Mutating a minibinder against a Mutator family transposase

The target was a Mutator family transposase from Lactobacillales, possibly a single domain of it.

Target sequence: MPQENNASWSTLLDKLQNQGIQQVSLVVTDGFKGLEQIISQAYPLAKQQCCLIHISRNLASKVKRADRAVILGQFKMIYRAENLEMAVQALEDFLAEWKLKYRKVMESLEKTDNLLTFYQFPYQIWHSMYSTNLIESLNKEIKH

Starting binder sequence: QRYIEILYLLPSGRVAIIRMDDKEISLYLQDKDGKQTELVRESKSENEEEAMSKVVETLFEHLDQ

Nothing was measured in a lab: every structure was computed, and every effect was judged from a model's prediction of the interface.

Variant 1. Binding was evaluated for the binder mutations Ile4 to Leu and Val56 to Gly, which were predicted to hurt it badly. On the binder's first strand, Leu4 kept target Trp9 and Ile39 but exchanged Leu13 and Leu35 for Val27. On its helix, Val56 had rested against target Gln19 and Ile21, which glycine, having no side chain, only grazed. Glycine also tends to loosen helices, although either mutation could have caused the decline. The starting sequence remained the working design.

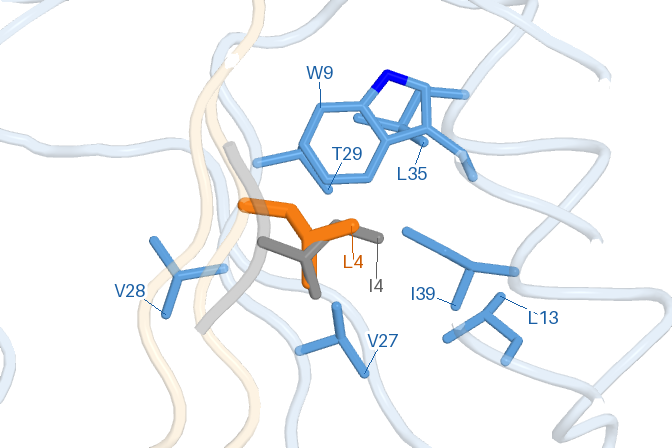
Ile4 to Leu near target Trp9, Val27 and Ile39, with the old side chain gray, the new one orange and target residues blue. The close-ups each come from a single predicted structure, whose polar contacts are dashed; only those that persist from model to model count as bonds in the text.

Variant 2. In silico, Tyr3 to Trp, Ile4 to Phe and Leu7 to Ile sharply lowered the expected affinity. Binder loop residue Tyr3 had lain against target Cys51 and His54, whereas tryptophan merely brushed Val28 and Asp30. Phe4 kept target Trp9 and Leu35 but lost Leu13 and Ile39, while Ile7 preserved leucine's contacts. The binder shifted on the target, perhaps to accommodate the larger rings, and the variant was dropped.

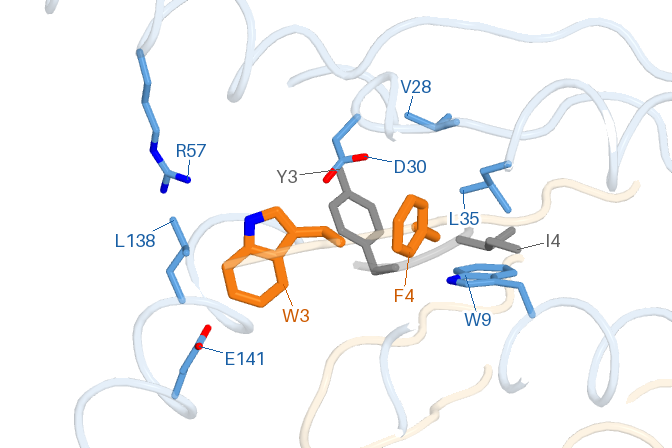
Tyr3 to Trp and Ile4 to Phe, with target Trp9, Val28, Asp30 and Leu35.

Variant 3. The prediction for Arg2 to Leu, Glu5 to Trp and Gln36 to Tyr placed them far below the working design. Leu2 could not keep arginine's salt bridge to target Asp30, and Tyr36, on the fourth strand, lost glutamine's hydrogen bond to target Thr132. Trp5 added packing against target Val28, Ser128 and Met129, but the binder moved and its Gln30 stopped bonding to Ser128. The new hydrophobic contact apparently did not repay the polar losses.

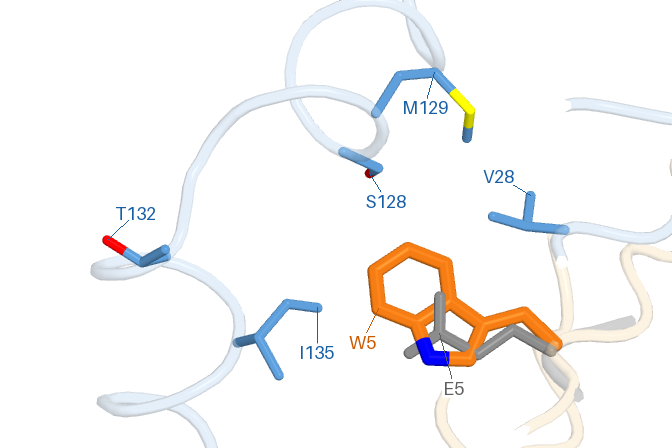
Glu5 to Trp, with target Val28, Ser128 and Met129.

Variant 4. With Glu5 to Asp, Tyr28 to Ile and Val56 to Ile, computed affinity came out about even with the working design, which was retained. Asp5 kept the backbone hydrogen bond to target Val28. On the binder's third strand, position 28 traded target Ile135 for Leu134, and Ile56 added target Leu16 to valine's partners. The chemistry at each site stayed similar, which may explain the tolerance.

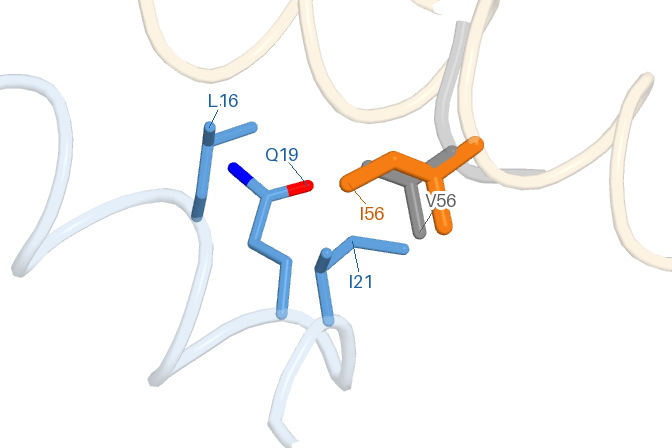
Val56 to Ile, with target Leu16, Gln19 and Ile21.

Variant 5. The predicted effect on affinity of Leu7 to Val and Leu9 to Val was detrimental. Both mutations shortened side chains on the first strand. Val7 still met target Leu26 and Ile125, but Val9 no longer reached target Pro122, and binder Gln30 lost its hydrogen bond to the backbone of target Ser128. This hydrophobic patch may suit leucine's longer reach at one or both positions.

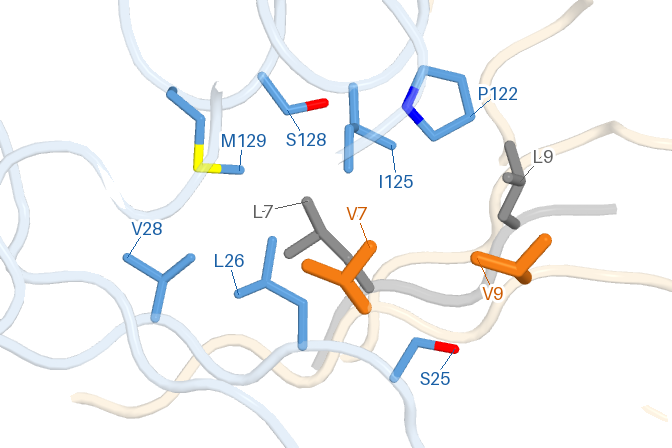
Leu7 to Val and Leu9 to Val, with target Leu26, Pro122 and Ile125.

Variant 6. When Tyr3 to Ile and Met52 to Ile were assessed, the binder was predicted to perform like the working design, and neither was kept. Ile3 gave up tyrosine's contacts with target Cys51 and His54, suggesting that these were dispensable. On the helix, Ile52 held target Leu12 and Lys15 and took Thr11 in place of Leu16 and Gln19. Binder Ile6 and Ile18 also settled against Leu12, possibly compensating.

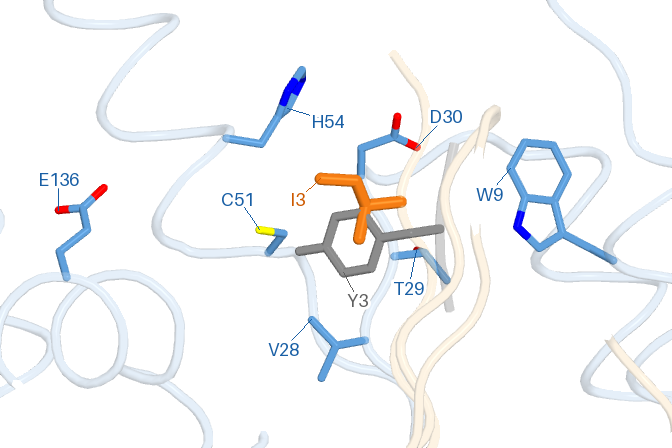
Tyr3 to Ile, with target Val28, Asp30, Cys51 and His54.

Variant 7. Binding was modelled for Ile6 to Leu, Asp22 to Glu and Glu61 to Arg, which together neither helped nor hurt and were left behind. Leu6 covered target Val24 and Val27 as isoleucine had, so either aliphatic shape seemed acceptable. Glu22, in a binder loop, still put a negative charge near target Glu4. Helix position 61 had no lasting contact with the target in either form.

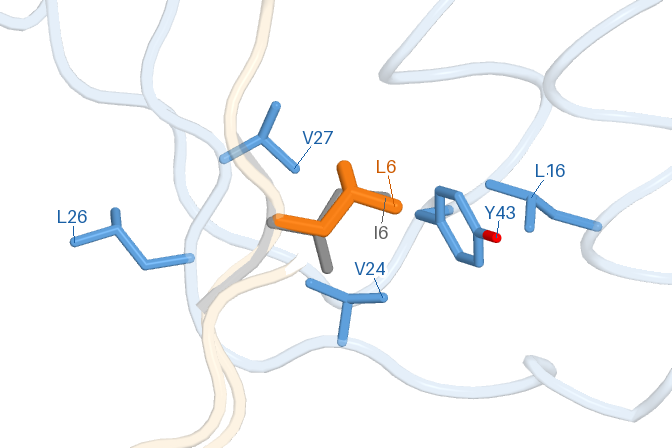
Ile6 to Leu, with target Leu16, Val24 and Val27.

Variant 8. In silico, Glu5 to Gln, Tyr28 to Gln and Asp33 to Glu were expected to lower affinity. Gln5 maintained the backbone bond to target Val28. Binder Gln28, however, lost the ring's packing against target Ile135, and loop position 33 lost a glancing contact with target His127. Removing hydrophobic surface at position 28 was a plausible cause, since isoleucine had been tolerated there, but that mutation was not tested alone.

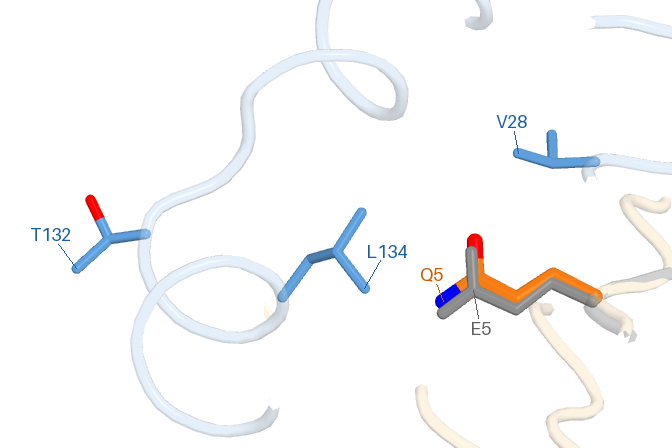
Glu5 to Gln, with target Val28, Thr132 and Leu134.

Variant 9. Modelling placed Ile18 to Gln and Glu48 to Lys level with the working design, which stayed unchanged. Position 18, on the second strand, only skimmed the target with either side chain. Reversing the charge at helix position 48 removed its packing against target Leu12 and its salt bridge to Lys15. Binder Glu49 took over that bridge, which probably softened the loss.

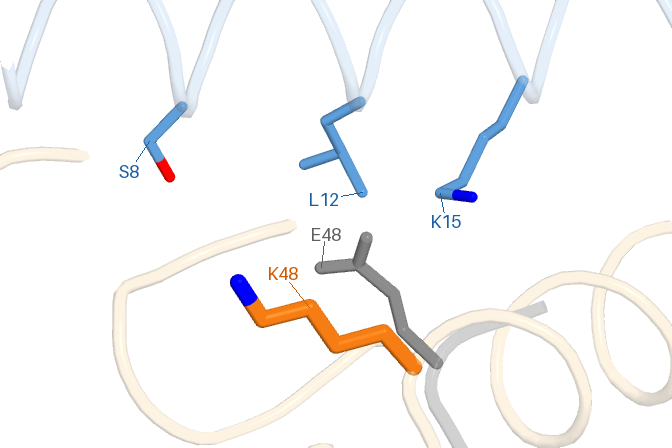
Glu48 to Lys, with target Ser8, Leu12 and Lys15.

Variant 10. The computed effect on affinity of Tyr3 to Met and Glu5 to Lys was beneficial. Met3 stayed against target Cys51 and added a backbone hydrogen bond to Asp30. Lys5 kept its backbone pairing with target Val28, now also packed against it, and hydrogen bonded to the backbone of target Ser128. Lysine's long hydrocarbon stem and terminal amine plausibly suited this mix of nonpolar and polar partners, though the credit could not be divided. Both mutations entered the working design.

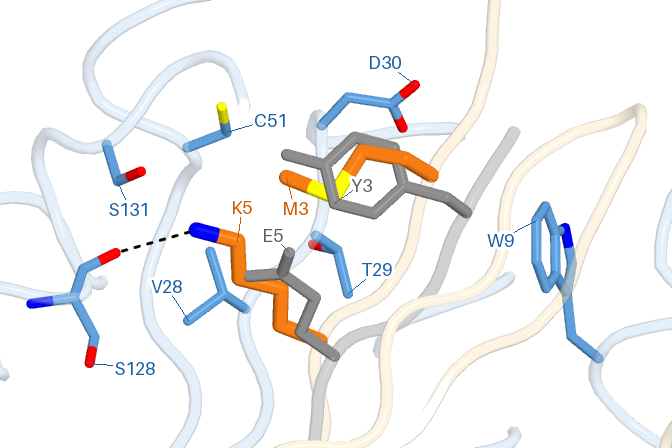
Tyr3 to Met and Glu5 to Lys, with target Val28, Asp30, Cys51 and Ser128.

Variant 11. Assessed with Met20 to Leu, Glu38 to Asn and Leu63 to Phe, the binder was predicted to underperform the new working design. On the second strand, Leu20 kept target Trp9 and Leu12 but lost Ser8. Near the helix end, Phe63 lost leucine's contact with target Ile21, perhaps because the rigid ring fitted poorly. Position 38 engaged the target in neither form, while binder Lys5 lost its new side-chain contacts.

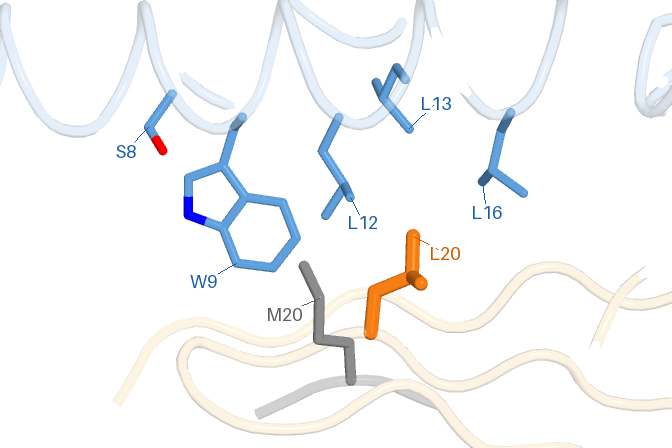
Met20 to Leu, with target Ser8, Trp9 and Leu12.

Variant 12. Binding was evaluated for Arg2 to Phe, Ile6 to Lys and Arg41 to Tyr, which were predicted to hurt it severely. The binder could not be placed reliably, so its new contacts were unknown. Arg2 had engaged target Asn5, Asp30 and Phe32, Ile6 had nestled among target Leu12, Val24 and Val27, and Arg41 had lacked a regular target partner. Burying a charge at position 6 was a likely cost, as was losing Arg2.

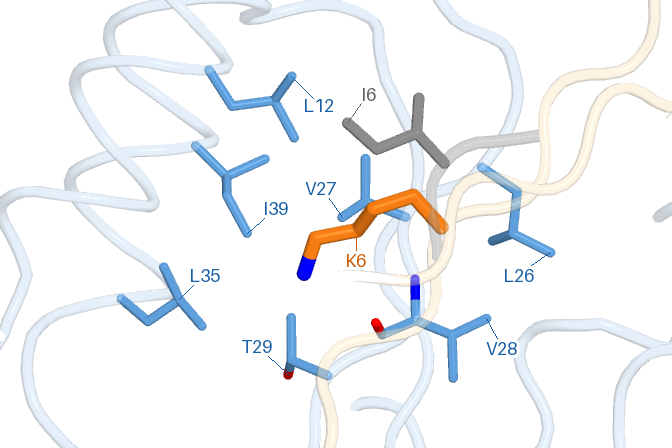
Ile6 to Lys, laid onto the working design's pose, with target Leu12, Val27 and Leu35.

Variant 13. In silico, Met3 to Asn, Lys5 to Leu and Lys32 to Tyr greatly reduced the expected affinity. Asn3 let go of target Asp30 and Cys51, and Leu5 lost both the backbone pairing with target Val28 and the bond to Ser128. Binder loop position 32 lost only a faint contact with target Gln124. The start of the first strand seemed to have loosened from the target, even though binder Arg2 regained its salt bridge.

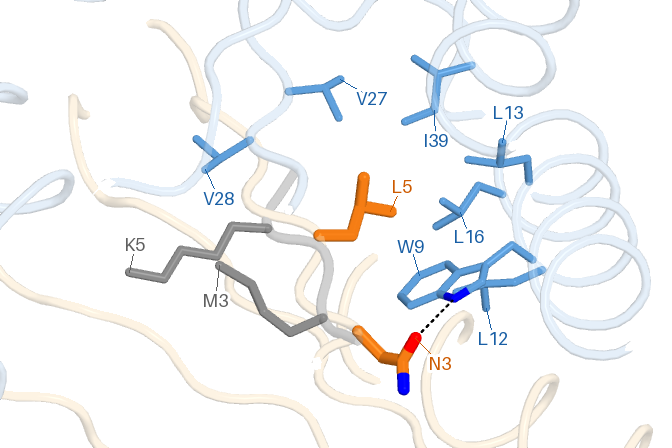
Lys5 to Leu and Met3 to Asn, with target Trp9, Val27 and Val28.

Variant 14. The prediction for Glu49 to Gln, Met52 to Ser and Val56 to Trp fell far below the working design, with no trustworthy arrangement of the complex. All three original helix residues had touched target Lys15, Glu49 through a salt bridge, and Met52 had also covered target Ser8, Thr11 and Leu12. Removing a charge, shrinking a hydrophobic side chain and inserting a bulky ring could each have spoiled the fit between the helices.

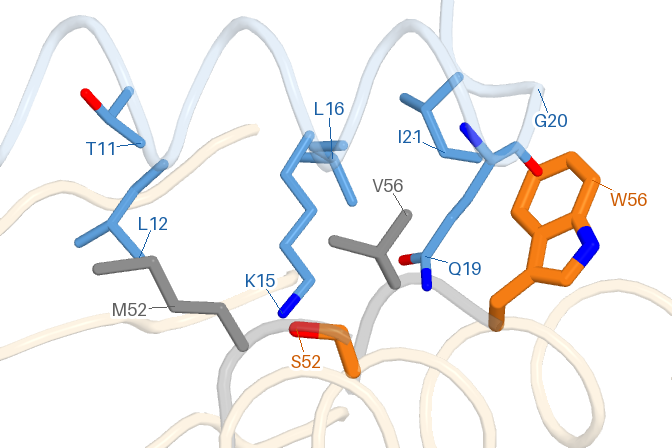
Val56 to Trp and Met52 to Ser, with target Leu12, Lys15, Leu16 and Gln19.

Variant 15. With Ser53 to Asp and Glu57 to Ser, both on the helix, modelled affinity came out even, and neither was adopted. Asp53 replaced serine's hydrogen bond to target Lys15 with a salt bridge, while position 57 still only grazed target Gln19. Lys15 was already paired with binder Glu49, so another acid may have had little to add.

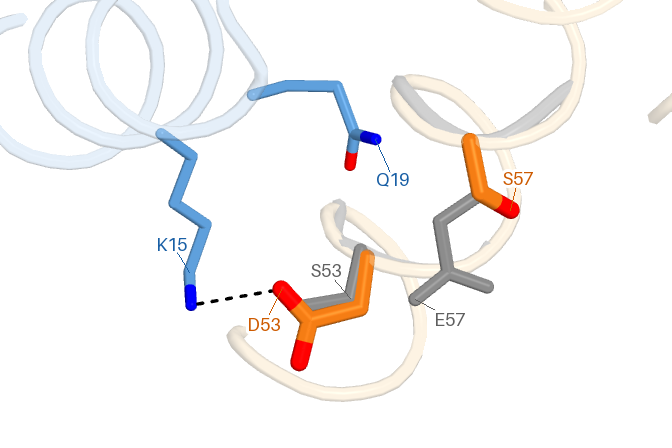
Ser53 to Asp and Glu57 to Ser, with target Lys15 and Gln19.

Variant 16. The predicted effect on affinity of Ile4 to Ala, Tyr8 to Phe and Thr58 to Glu was beneficial. Ala4 kept target Trp9 and traded Val27 for Thr29, and Phe8 added target Leu16 to tyrosine's partners, Ile21 and Val24. Helix position 58 still had no stable target contact. Binder Ile6 now reached Trp9, and Arg2 formed a salt bridge with target Asp30. A smaller residue at 4 and a ring without its hydroxyl at 8 may have seated the strand better. All three mutations joined the working design.

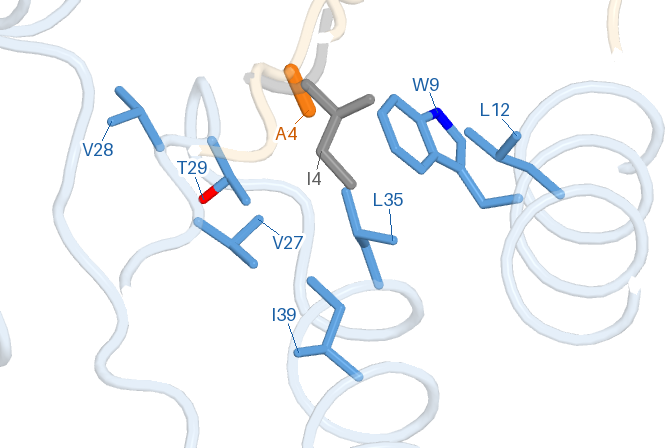
Ile4 to Ala, with target Trp9, Val27 and Thr29.

Variant 17. Assessed with Phe8 to Tyr and Val56 to Pro, the binder was predicted to underperform the working design by a wide margin, and its placement was too uncertain to read contacts. Tyrosine had been compatible with docking in earlier designs, so suspicion fell on proline. Lacking a backbone amide hydrogen, it probably disrupted the helix where Val56 had met target Lys15, Leu16 and Gln19.

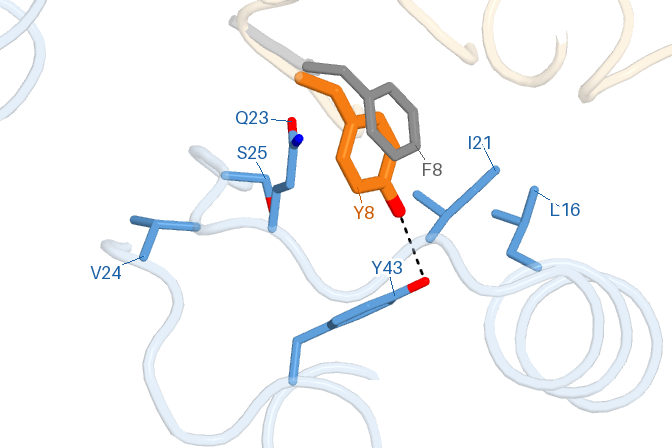
Phe8 to Tyr, with target Leu16, Ile21 and Val24.

Variant 18. Binding was modelled for Leu9 to Asn and Val15 to Phe, which together neither helped nor hurt and were not kept. Asn9 hydrogen bonded to target Ser25 but gave up leucine's packing against Pro122. On the second strand, Phe15 kept target Ile125 and moved from Gln124 to Pro122, so its ring may have covered the surface that leucine had vacated.

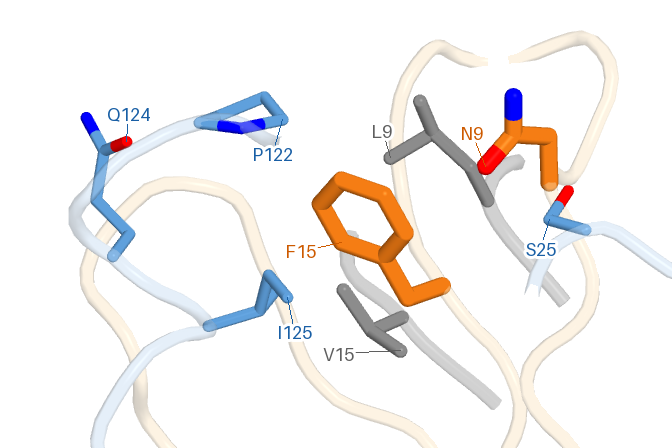
Val15 to Phe and Leu9 to Asn, with target Ser25, Pro122, Gln124 and Ile125.

The best design overall was variant 16, carrying Tyr3 to Met, Ile4 to Ala, Glu5 to Lys, Tyr8 to Phe and Thr58 to Glu. It was predicted to bind better than the start, with a confidently modelled interface.

Final binder sequence: QRMAKILFLLPSGRVAIIRMDDKEISLYLQDKDGKQTELVRESKSENEEEAMSKVVEELFEHLDQ

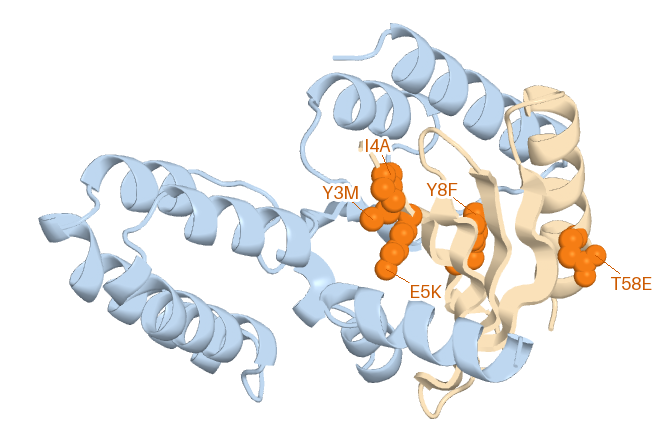
The final complex, with the target pale blue, the binder pale orange and side chains that differ from the start as orange spheres.

Because mutations always came in groups, the preferences at single positions are inferences. Above all, the predictions favored a binder whose first strand paired its backbone with target Ser25, Leu26 and Val28, through positions 5 and 7. Along that strand they favored small Ala4 against target Trp9, an aliphatic residue at 6 against target Val24 and Val27, Leu7 against target Leu26 and Ile125, and Phe8 against target Leu16 and Ile21. Long, flexible Met3 and Lys5 were favored as a pair, although their steady contacts in the final model ran through the backbone. Around them, binder Arg2 paired with target Asp30, Gln30 bonded to target Gln124 and Ser128, and a hydrophobic side chain at 9 or 15 covered target Pro122.

Against the target helix bearing Leu12, Lys15 and Leu16, the predictions favored hydrophobic residues at binder positions 20 and 52, valine or isoleucine at 56, and an acid such as Glu49 within reach of Lys15. Choices to avoid, each seen in variants predicted to bind much worse, were glycine, proline or tryptophan at 56, lysine at 6, leucine or phenylalanine at 4, and hydrophobic replacements at 2 or 5.